# Side-chain swaps in a minibinder against ribonuclease VapC

The target was the bacterial ribonuclease VapC.

Target sequence: MRVLIDTNIWLDIVLGREEFYDPAFAVLCECIDGDEEMCVAATTLKDVFYIVERLQGAEAAYGAVERMLELARVVAVDDLVCRRALDLERPDYEDGIIAAAAEADAVDLIVTRDEDAFAEAAARRLTPVQLMVECGWEVAAI

Starting binder: MSEFFKKLLKKIKKISSLKEFRQFEFDALAEIVKERDKSINRSEAKKYLKKLVESYKEFKKLKK

The predicted pose of the binder on its target:
């Protein structure tokens, strides 16, 4: 199964966001244990770098991107994806890029905290908690 | 137990905050995945990941 982890889920982990970290980290652990293919949009790497650099400095930002690349495969954001994104998830072009990139790579699932996000995507969308429940995976934290 | 995992377990003892532990967990997960491709098997990697989660739960109890 190809599982795309959206930008906010990565940030929950990288920034240690107290309420959201444990379910998000559990998804990463269970994907690795289950040999699921974790994916990340190329634009998500840029967004994580920008936010982490501002909050924690450049060294921390490079470290976060390095870890993400060790864990996940980058799905391409090319001309076709950028153009397709104009027709998806309006008015949020960033989410449109993620949806279009997931579509182009035949991603099966987008993991997001926003239950209303990616409604126009071909892939299914689940929160970290919903995914753990559907798959019967244990929430390891807490 | 491999020297790799002994090194990770030693780092847990130096952690003094929940924020540091979460950063350590993320770094450790990436290191475990990278090392799994080189020298350790999947069952061993899963065992150390479980120990990391257990250590986190104990750390969280102490910081309430």
């Amino acid at each position: 199964m190809r599982v795309l982890i959206d930008t906010n889920i990565w940030l929950d982990i990288v920034l240690g966001r107290e309420e959201f970290y444990d379910p998000a980290f559990a998804v990463l652990c269970e994907c690795i244990d289950g040999d699921e293919e974790m994916c990340v949009a190329a634009t998500t790497l840029k967004d994580v770098f920008y936010i982490v650099e501002r909050l924690q400095g450049a060294e921390a930002a490079y470290g976060a991107v390095e870890r993400m690349l060790e864990l996940a495969r980058v799905v391409a954001v090319d001309d076709l994806v950028c153009r397709r994104a104009l027709d998806l998830e309006r008015p949020d072009y960033e989410d449109g890029i993620i949806a279009a990139a997931a579509e182009a790579d035949a991603v099966d699932l987008i993991v997001t905290r926003d239950e209303d996000a990616f409604a126009e995507a071909a892939a299914r969308r689940l929160t970290p908690v919903q995914l753990m429940v559907e798959c019967g995976w244990e929430v390891a934290a807490i | 137990m491999s020297e790799f995992f002994k090194k990770l377990l030693k780092k847990i003892k130096k952690i003094s905050s929940l924020k540091e532990f979460r950063q350590f967990e993320f770094d450790a997960l990436a290191e475990i995945v990278k090392e799994r491709d080189k020298s350790i098997n999947r069952s061993e990697a899963k065992k150390y990941l479980k120990k990391l989660v257990e250590s986190y739960k104990e750390f969280k109890k102490l910081k309430k």

All structures and outcomes described here were predicted by computation, and none was measured.

## 1. Positions 25 and 37

The first mutant changed glutamate 25 to serine and aspartate 37 to lysine in the binder's second helix. Glu25 had hydrogen-bonded to target Tyr21 and rested against target Phe25, while Asp37 had no lasting partner.

The predicted effect on binding was favorable, and this became the running best. Ser25 preserved the glutamate's contacts, and Lys37 formed a salt bridge with target Glu70. Shedding negative charge probably suited this acidic target, although neither swap was tested alone.

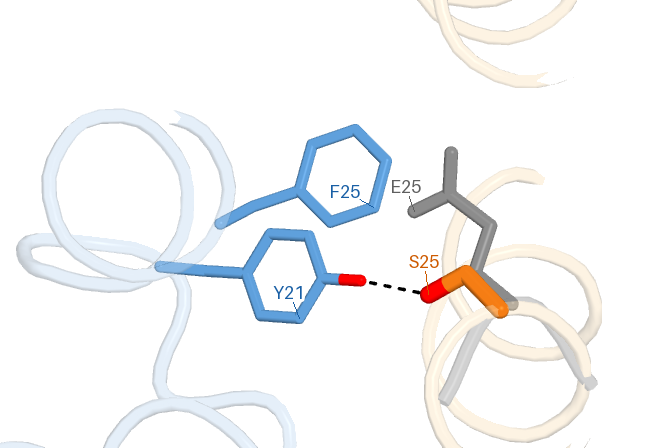
Glutamate 25 to serine beside target Tyr21 and Phe25, with the old side chain gray, the new one orange and target residues blue. These views use one predicted model apiece and draw its polar contacts as dashes; the text goes by what most predictions agree on, which may be fewer bonds.

## 2. Positions 29 and 33

Leucine 29 to tyrosine and valine 33 to arginine altered the second helix where it met the target's hydrophobic Phe25, Leu28, Ile32 and Leu71.

Calculations indicated that the pair disfavored complex formation, and both were dropped. The mutant could not be placed reliably on the target. Larger, more polar side chains plausibly fitted this greasy patch poorly.

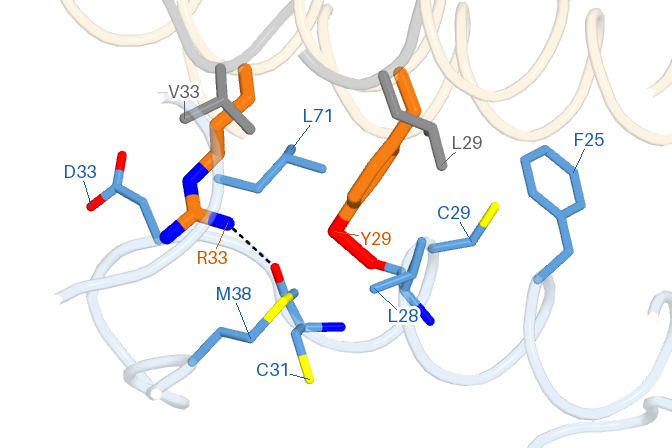
Leucine 29 to tyrosine and valine 33 to arginine near target Phe25, Leu28, Cys29 and Leu71.

## 3. Positions 22, 36, 42 and 57

This mutant combined arginine 22 to alanine, arginine 36 to tyrosine, arginine 42 to glutamate and lysine 57 to leucine. On the target, Arg22 had touched Gly16, Glu18 and Tyr21, the other arginines had paired with Asp35, and Lys57 had touched Ala141 and Ile142.

Predicted association deteriorated, so the running best stood. Leu57 kept its neighbors, but Ala22 reached only target Tyr21, and Tyr36 and Glu42 disengaged. Losing arginines beside target carboxylates was the likely cost.

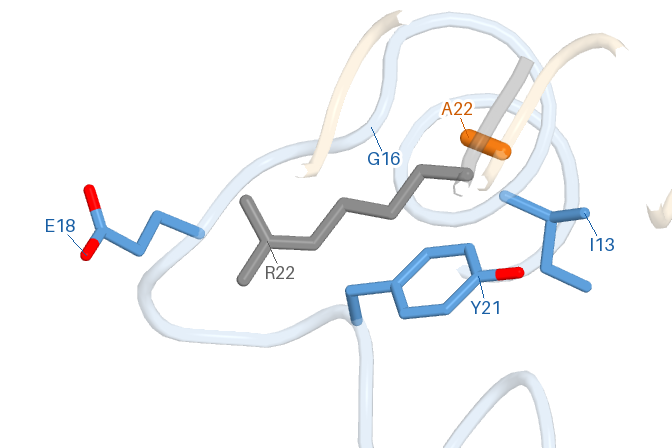
Arginine 22 to alanine near target Ile13, Gly16, Glu18 and Tyr21.

## 4. Positions 6, 17, 27 and 56

Lysine 6 to glutamate and serine 17 to threonine, both away from the interface, accompanied aspartate 27 to proline and tyrosine 56 to phenylalanine. Asp27 had paired with target Arg67. Tyr56, in the third helix, had touched target Tyr21 and Phe25 and hydrogen-bonded to target Asp22.

The computed verdict on binding was strongly favorable, making this the running best. Pro27 still lay against Arg67, while Phe56 lost the hydrogen bond but settled among target Asp22, Phe25 and Trp137. Binder Phe21 also reached target Phe25, and binder Arg22 paired with Asp22. Better aromatic packing may have outweighed the lost polar bonds, though no single swap could be credited.

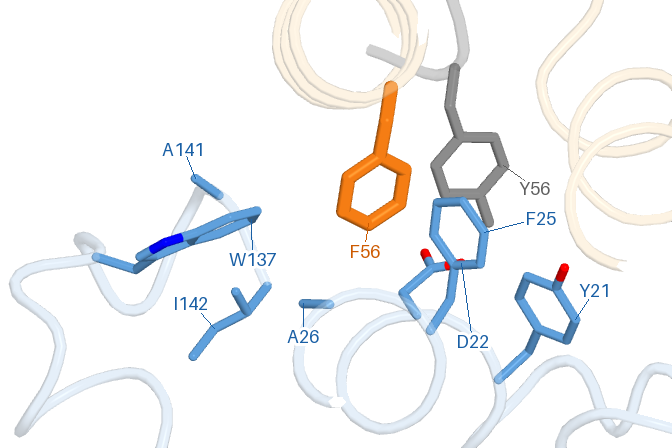
Tyrosine 56 to phenylalanine among target Tyr21, Asp22, Phe25 and Trp137.

## 5. Positions 29, 30 and 60

The swaps were leucine 29 to glycine, alanine 30 to phenylalanine and lysine 60 to isoleucine. Leu29 had occupied the hydrophobic patch, Ala30 had abutted target Arg67, and Lys60 had paired with target Asp22.

In the calculations, these strongly disfavored complex formation and were discarded. No dependable binding geometry emerged. Glycine could have emptied the patch and loosened the helix, while phenylalanine may have crowded Arg67.

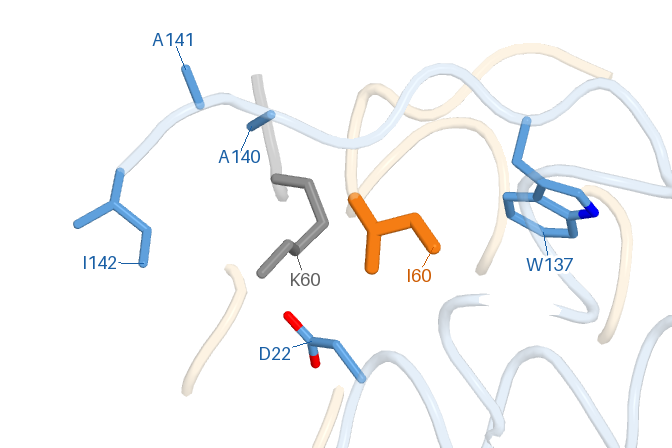
Lysine 60 to isoleucine near target Asp22, Trp137, Ala141 and Ile142.

## 6. Positions 49 and 61

Leucine 49 to valine and lysine 61 to arginine both lay in the third helix. Leu49 had touched target Cys29, Ile32 and Asp33, whereas Lys61 had no regular partner.

Modelled association weakened, and neither was kept. Arg61 stayed uninvolved, Val49 reached only Cys29, and binder Phe21 and Phe56 left target Phe25. The shorter valine may have loosened the surrounding packing.

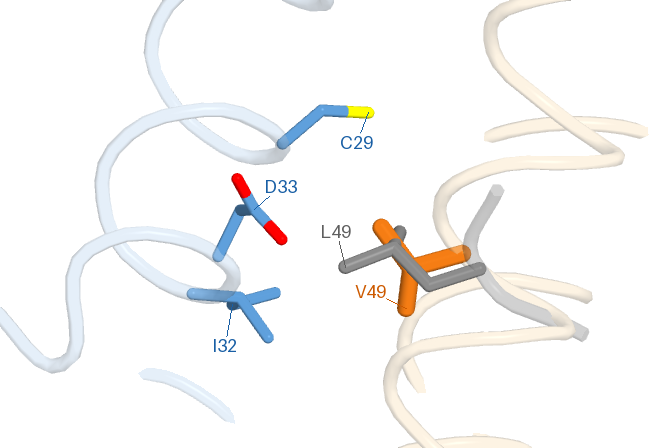
Leucine 49 to valine beside target Cys29, Ile32 and Asp33.

## 7. Positions 23 and 53

Glutamine 23 to alanine, off the interface, came with valine 53 to isoleucine. Val53, in the third helix, had touched target Cys29 and Trp137.

The predicted effect on binding was neutral, leaving the running best unchanged. Ile53 additionally reached target Asp33, but binder Arg42 lost its salt bridge to target Asp35. The site apparently accommodated the extra carbon without clear benefit.

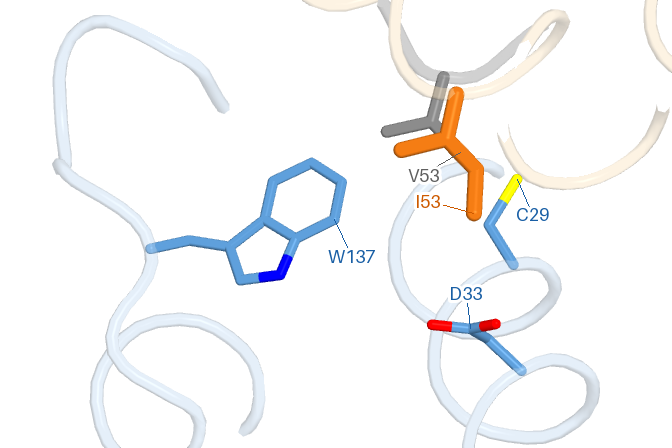
Valine 53 to isoleucine beside target Cys29, Asp33 and Trp137.

## 8. Positions 27, 29, 30 and 49

This mutant carried proline 27 to valine, leucine 29 to proline, alanine 30 to lysine and leucine 49 to tryptophan. Pro27 and Ala30 had flanked target Arg67, and both leucines had touched target Cys29 and Ile32.

Calculations indicated that the set strongly disfavored complex formation, and it was abandoned. The binder shifted, its residues 27, 29 and 30 lost contact, and Trp49 lay against target Ile32, Arg67 and Leu71, hydrogen-bonding to Glu70. A new mid-helix proline, a lysine facing an arginine and a bulky tryptophan could each have displaced it.

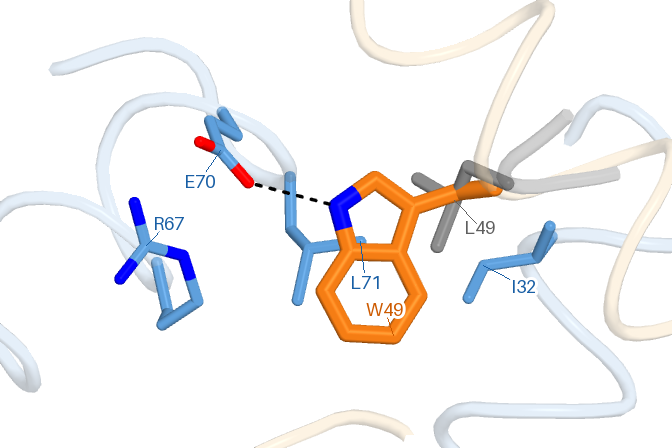
Leucine 49 to tryptophan near target Ile32, Arg67, Glu70 and Leu71, with the old binder laid onto the new pose.

## 9. Positions 42 and 60

Arginine 42 to glutamate and lysine 60 to glutamate reversed charges in the third helix. The original residues had formed salt bridges with target Asp35 and Asp22, respectively.

Predicted association deteriorated sharply, so the running best remained. Glu42 found no partner, and Glu60 sat close to the like-charged Asp22. Repulsion was the probable cause, and a new salt bridge from binder Lys63 to Asp22 did not offset the loss.

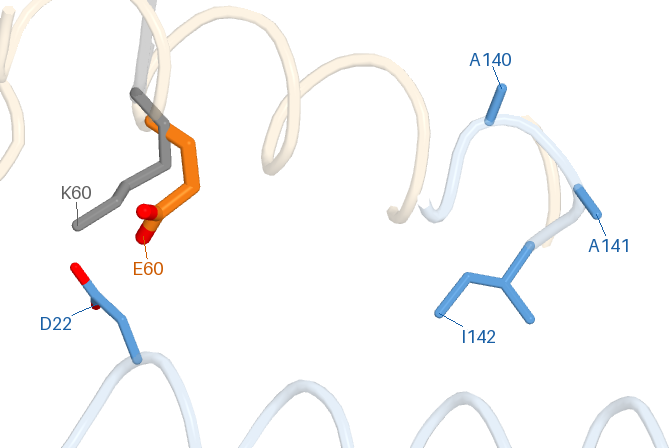
Lysine 60 to glutamate near target Asp22, Ala141 and Ile142.

## 10. Positions 38, 50 and 53

Lysine 38 to glutamate, in a loop, and lysine 50 to arginine joined valine 53 to isoleucine. Only Val53 had consistently touched the target, at Cys29 and Trp137.

The computed effect on binding was neutral, and the swaps were not adopted. Ile53 again reached target Asp33, and Arg50 formed a salt bridge with it. That pairing may have gained little because water competes well for exposed charges.

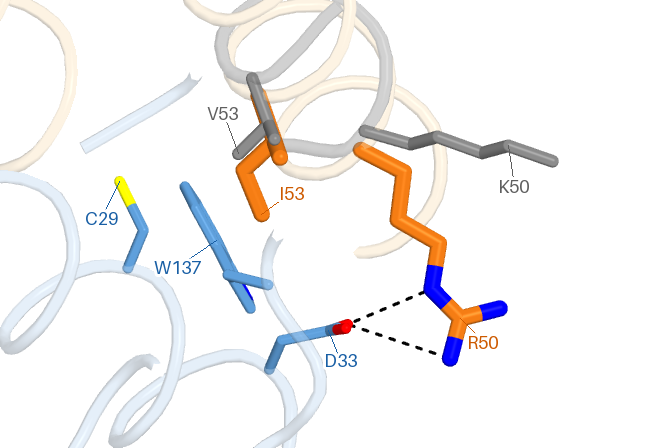
Valine 53 to isoleucine and lysine 50 to arginine beside target Cys29, Asp33 and Trp137.

## 11. Positions 11, 40 and 53

Here valine 53 to isoleucine, beside target Cys29 and Trp137, came with lysine 11 to glutamate and isoleucine 40 to glutamate, both off the interface.

Calculations indicated that this combination favored complex formation, and it became the running best. Ile53 touched target Asp33, binder Lys50 paired with that aspartate, and neither glutamate engaged the target. Since Ile53 had appeared in neutral mutants, the glutamates may have helped indirectly, but the contacts did not explain how.

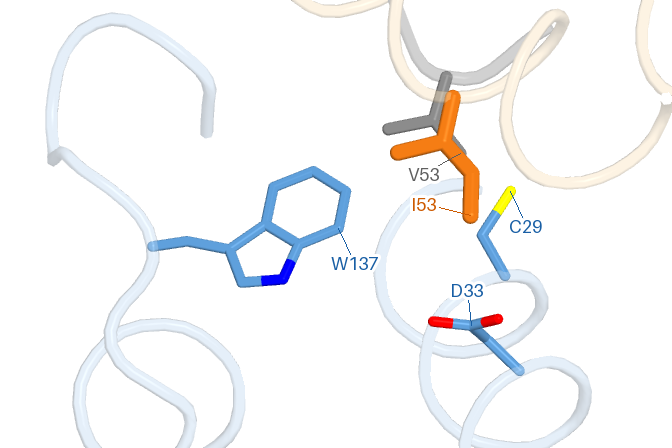
Valine 53 to isoleucine with target Cys29, Asp33 and Trp137.

## 12. Positions 21, 30, 34 and 56

The swaps were phenylalanine 21 to glutamate, alanine 30 to serine, lysine 34 to arginine and phenylalanine 56 to isoleucine. Both rings had rested on target Phe25, while Ala30 and Lys34 had touched target Arg67 and Glu70, respectively.

Modelled association fell steeply, and all were dropped. The binder's position became uncertain. Stripping the aromatic partners from Phe25 was a plausible cause, though the swaps could not be separated.

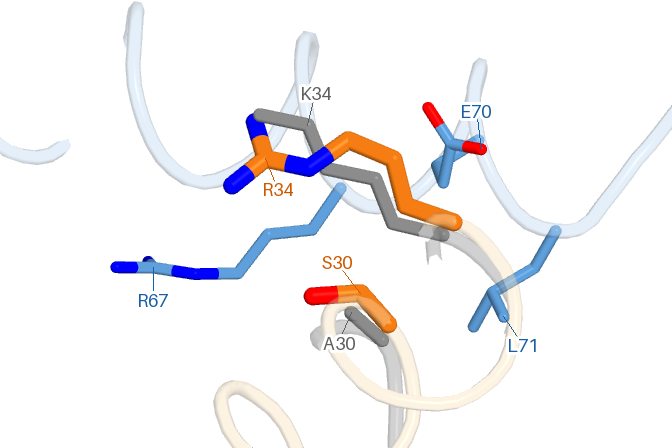
Alanine 30 to serine and lysine 34 to arginine near target Arg67, Glu70 and Leu71.

## 13. Positions 25, 33, 37 and 56

This mutant combined serine 25 to glutamate, valine 33 to tryptophan, lysine 37 to serine and phenylalanine 56 to leucine. On the target, Ser25 had bonded to Tyr21, Val33 had touched Ile32 and Leu71, Lys37 had held Glu70, and Phe56 had spanned Phe25 and Trp137.

The predicted effect on binding was strongly unfavorable, so nothing was carried forward. Glu25 and Trp33 retained the old partners, but Ser37 and Leu56 lost theirs, and binder Phe21 and Leu52 left target Phe25. Losing both the salt bridge and the aromatic packing probably contributed.

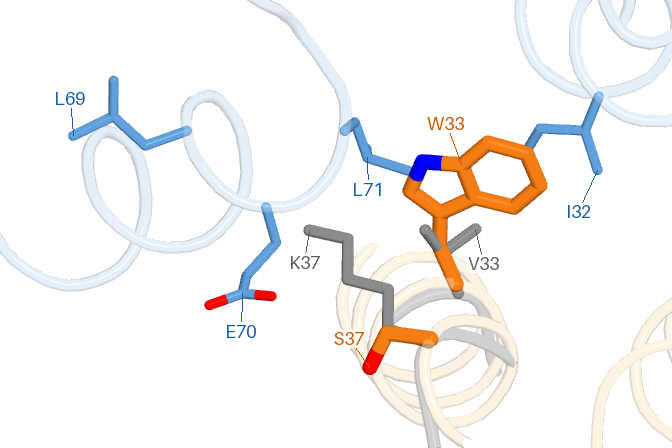
Valine 33 to tryptophan and lysine 37 to serine near target Ile32, Glu70 and Leu71.

## 14. Positions 33 and 49

Valine 33 to isoleucine and leucine 49 to valine altered residues sharing target Ile32. Val33 had also touched target Leu71, and Leu49 target Asp33.

Calculations indicated that the pair disfavored complex formation, and it was set aside. Ile33 kept its partners, Val49 lost Asp33, and binder Arg36 released target Asp35 and the Ile32 backbone. Redistributing bulk around Ile32 may have disturbed the fit.

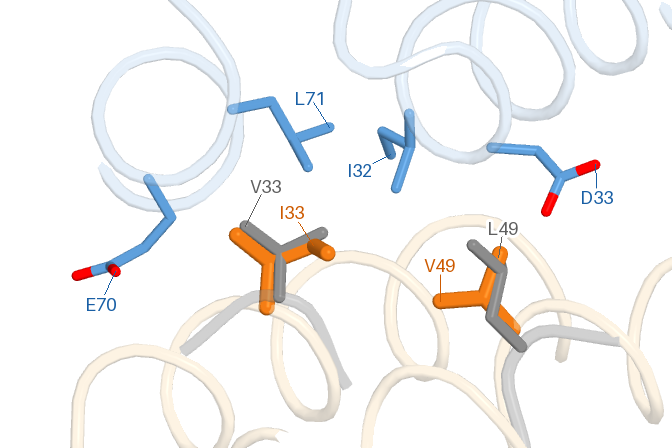
Valine 33 to isoleucine and leucine 49 to valine near target Ile32, Asp33 and Leu71.

## 15. Positions 5 and 49

Phenylalanine 5 to tyrosine, away from the target, accompanied leucine 49 to valine, beside target Ile32 and Asp33.

Predicted association held about level, and the running best stayed. Val49 touched target Cys29 instead. Binder Arg36 again released target Asp35, but binder Lys46 took over, perhaps compensating. Valine thus seemed tolerable in some settings, without ever appearing in an improved mutant.

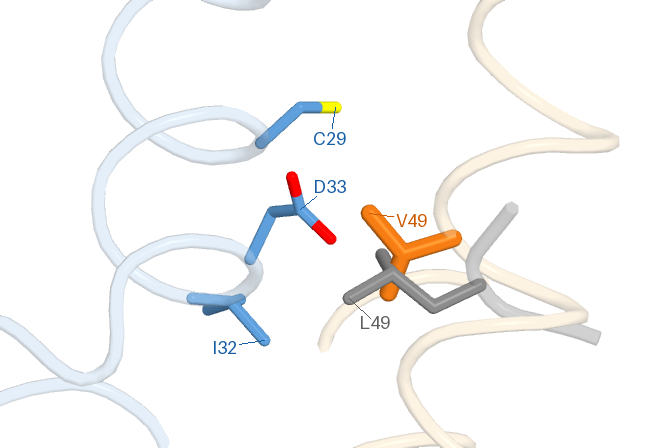
Leucine 49 to valine with target Cys29, Ile32 and Asp33.

## 16. Positions 12, 14, 50 and 60

Isoleucine 12 to leucine and lysine 14 to alanine, in the noncontacting first helix, joined lysine 50 to arginine and lysine 60 to leucine. Lys50 had paired with target Asp33, and Lys60 with target Asp22.

The computed effect on binding was favorable, giving a new running best. Arg50 only grazed Asp33. Leu60 lay against Asp22 and target Trp137, while binder Lys63 took over the salt bridge. This arrangement may have added hydrophobic contact while keeping the aspartate paired, though the other swaps could have contributed.

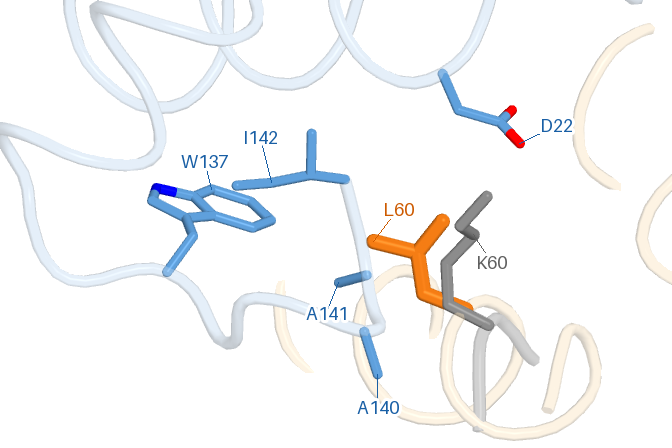
Lysine 60 to leucine near target Asp22, Trp137, Ala141 and Ile142.

## 17. Positions 19, 36 and 60

The swaps were lysine 19 to glutamate, arginine 36 to alanine and leucine 60 to lysine. Lys19 had no regular partner, Arg36 had held target Asp35 and the Ile32 backbone, and Leu60 had touched target Asp22 and Trp137.

Calculations indicated that these disfavored complex formation, and none was retained. Glu19 approached the like-charged target Glu18, Ala36 lost contact, and Lys60 reclaimed Asp22 from binder Lys63 but left Trp137. Repulsion and the missing arginine probably both mattered.

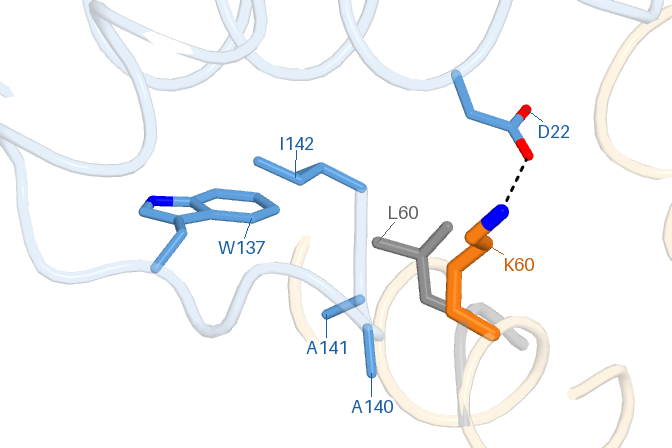
Leucine 60 to lysine near target Asp22, Trp137, Ala141 and Ile142.

## What the predictions favored

The best design overall was mutant 16, which also carried the swaps of mutants 1, 4 and 11. It was predicted to bind far better than the starting binder, with a confidently modelled interface.

Final binder: MSEFFEKLLKELKAISTLKEFRQFSFPALAEIVKERKKSENRSEAKKYLRKLIESFKEFLKLKK

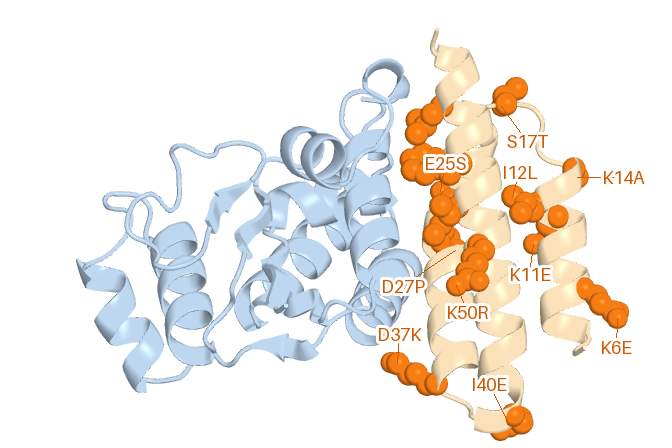
The final complex, with the target pale blue, the binder pale orange and side chains differing from the start as orange spheres.

The predictions favored a hydrophobic center on the binder's second and third helices. Binder Phe26, never varied, covered target Ile13, Val14, Leu28, Arg67 and Leu71. Around target Ile32, medium-sized aliphatic residues suited binder positions 29, 33 and 49. Target Phe25 appeared to want phenylalanines at 21 and 56, with Leu60 extending the packing onto target Trp137. Compact Ser25 bonded to target Tyr21, Pro27 and Ala30 fitted against target Arg67, and position 53 accepted valine or isoleucine.

At the rim, the predictions favored positive charges: binder Arg22 by target Glu18 and Asp22, Arg36 by Asp35, Lys37 by Glu70 and Lys63 by Asp22. Most of these preferences were inferred from combined swaps. The models argued against placing carboxylates beside the target's acidic residues, removing the aromatic rings, putting glycine or proline at position 29, and forcing bulky side chains into positions 29, 30, 33 or 49.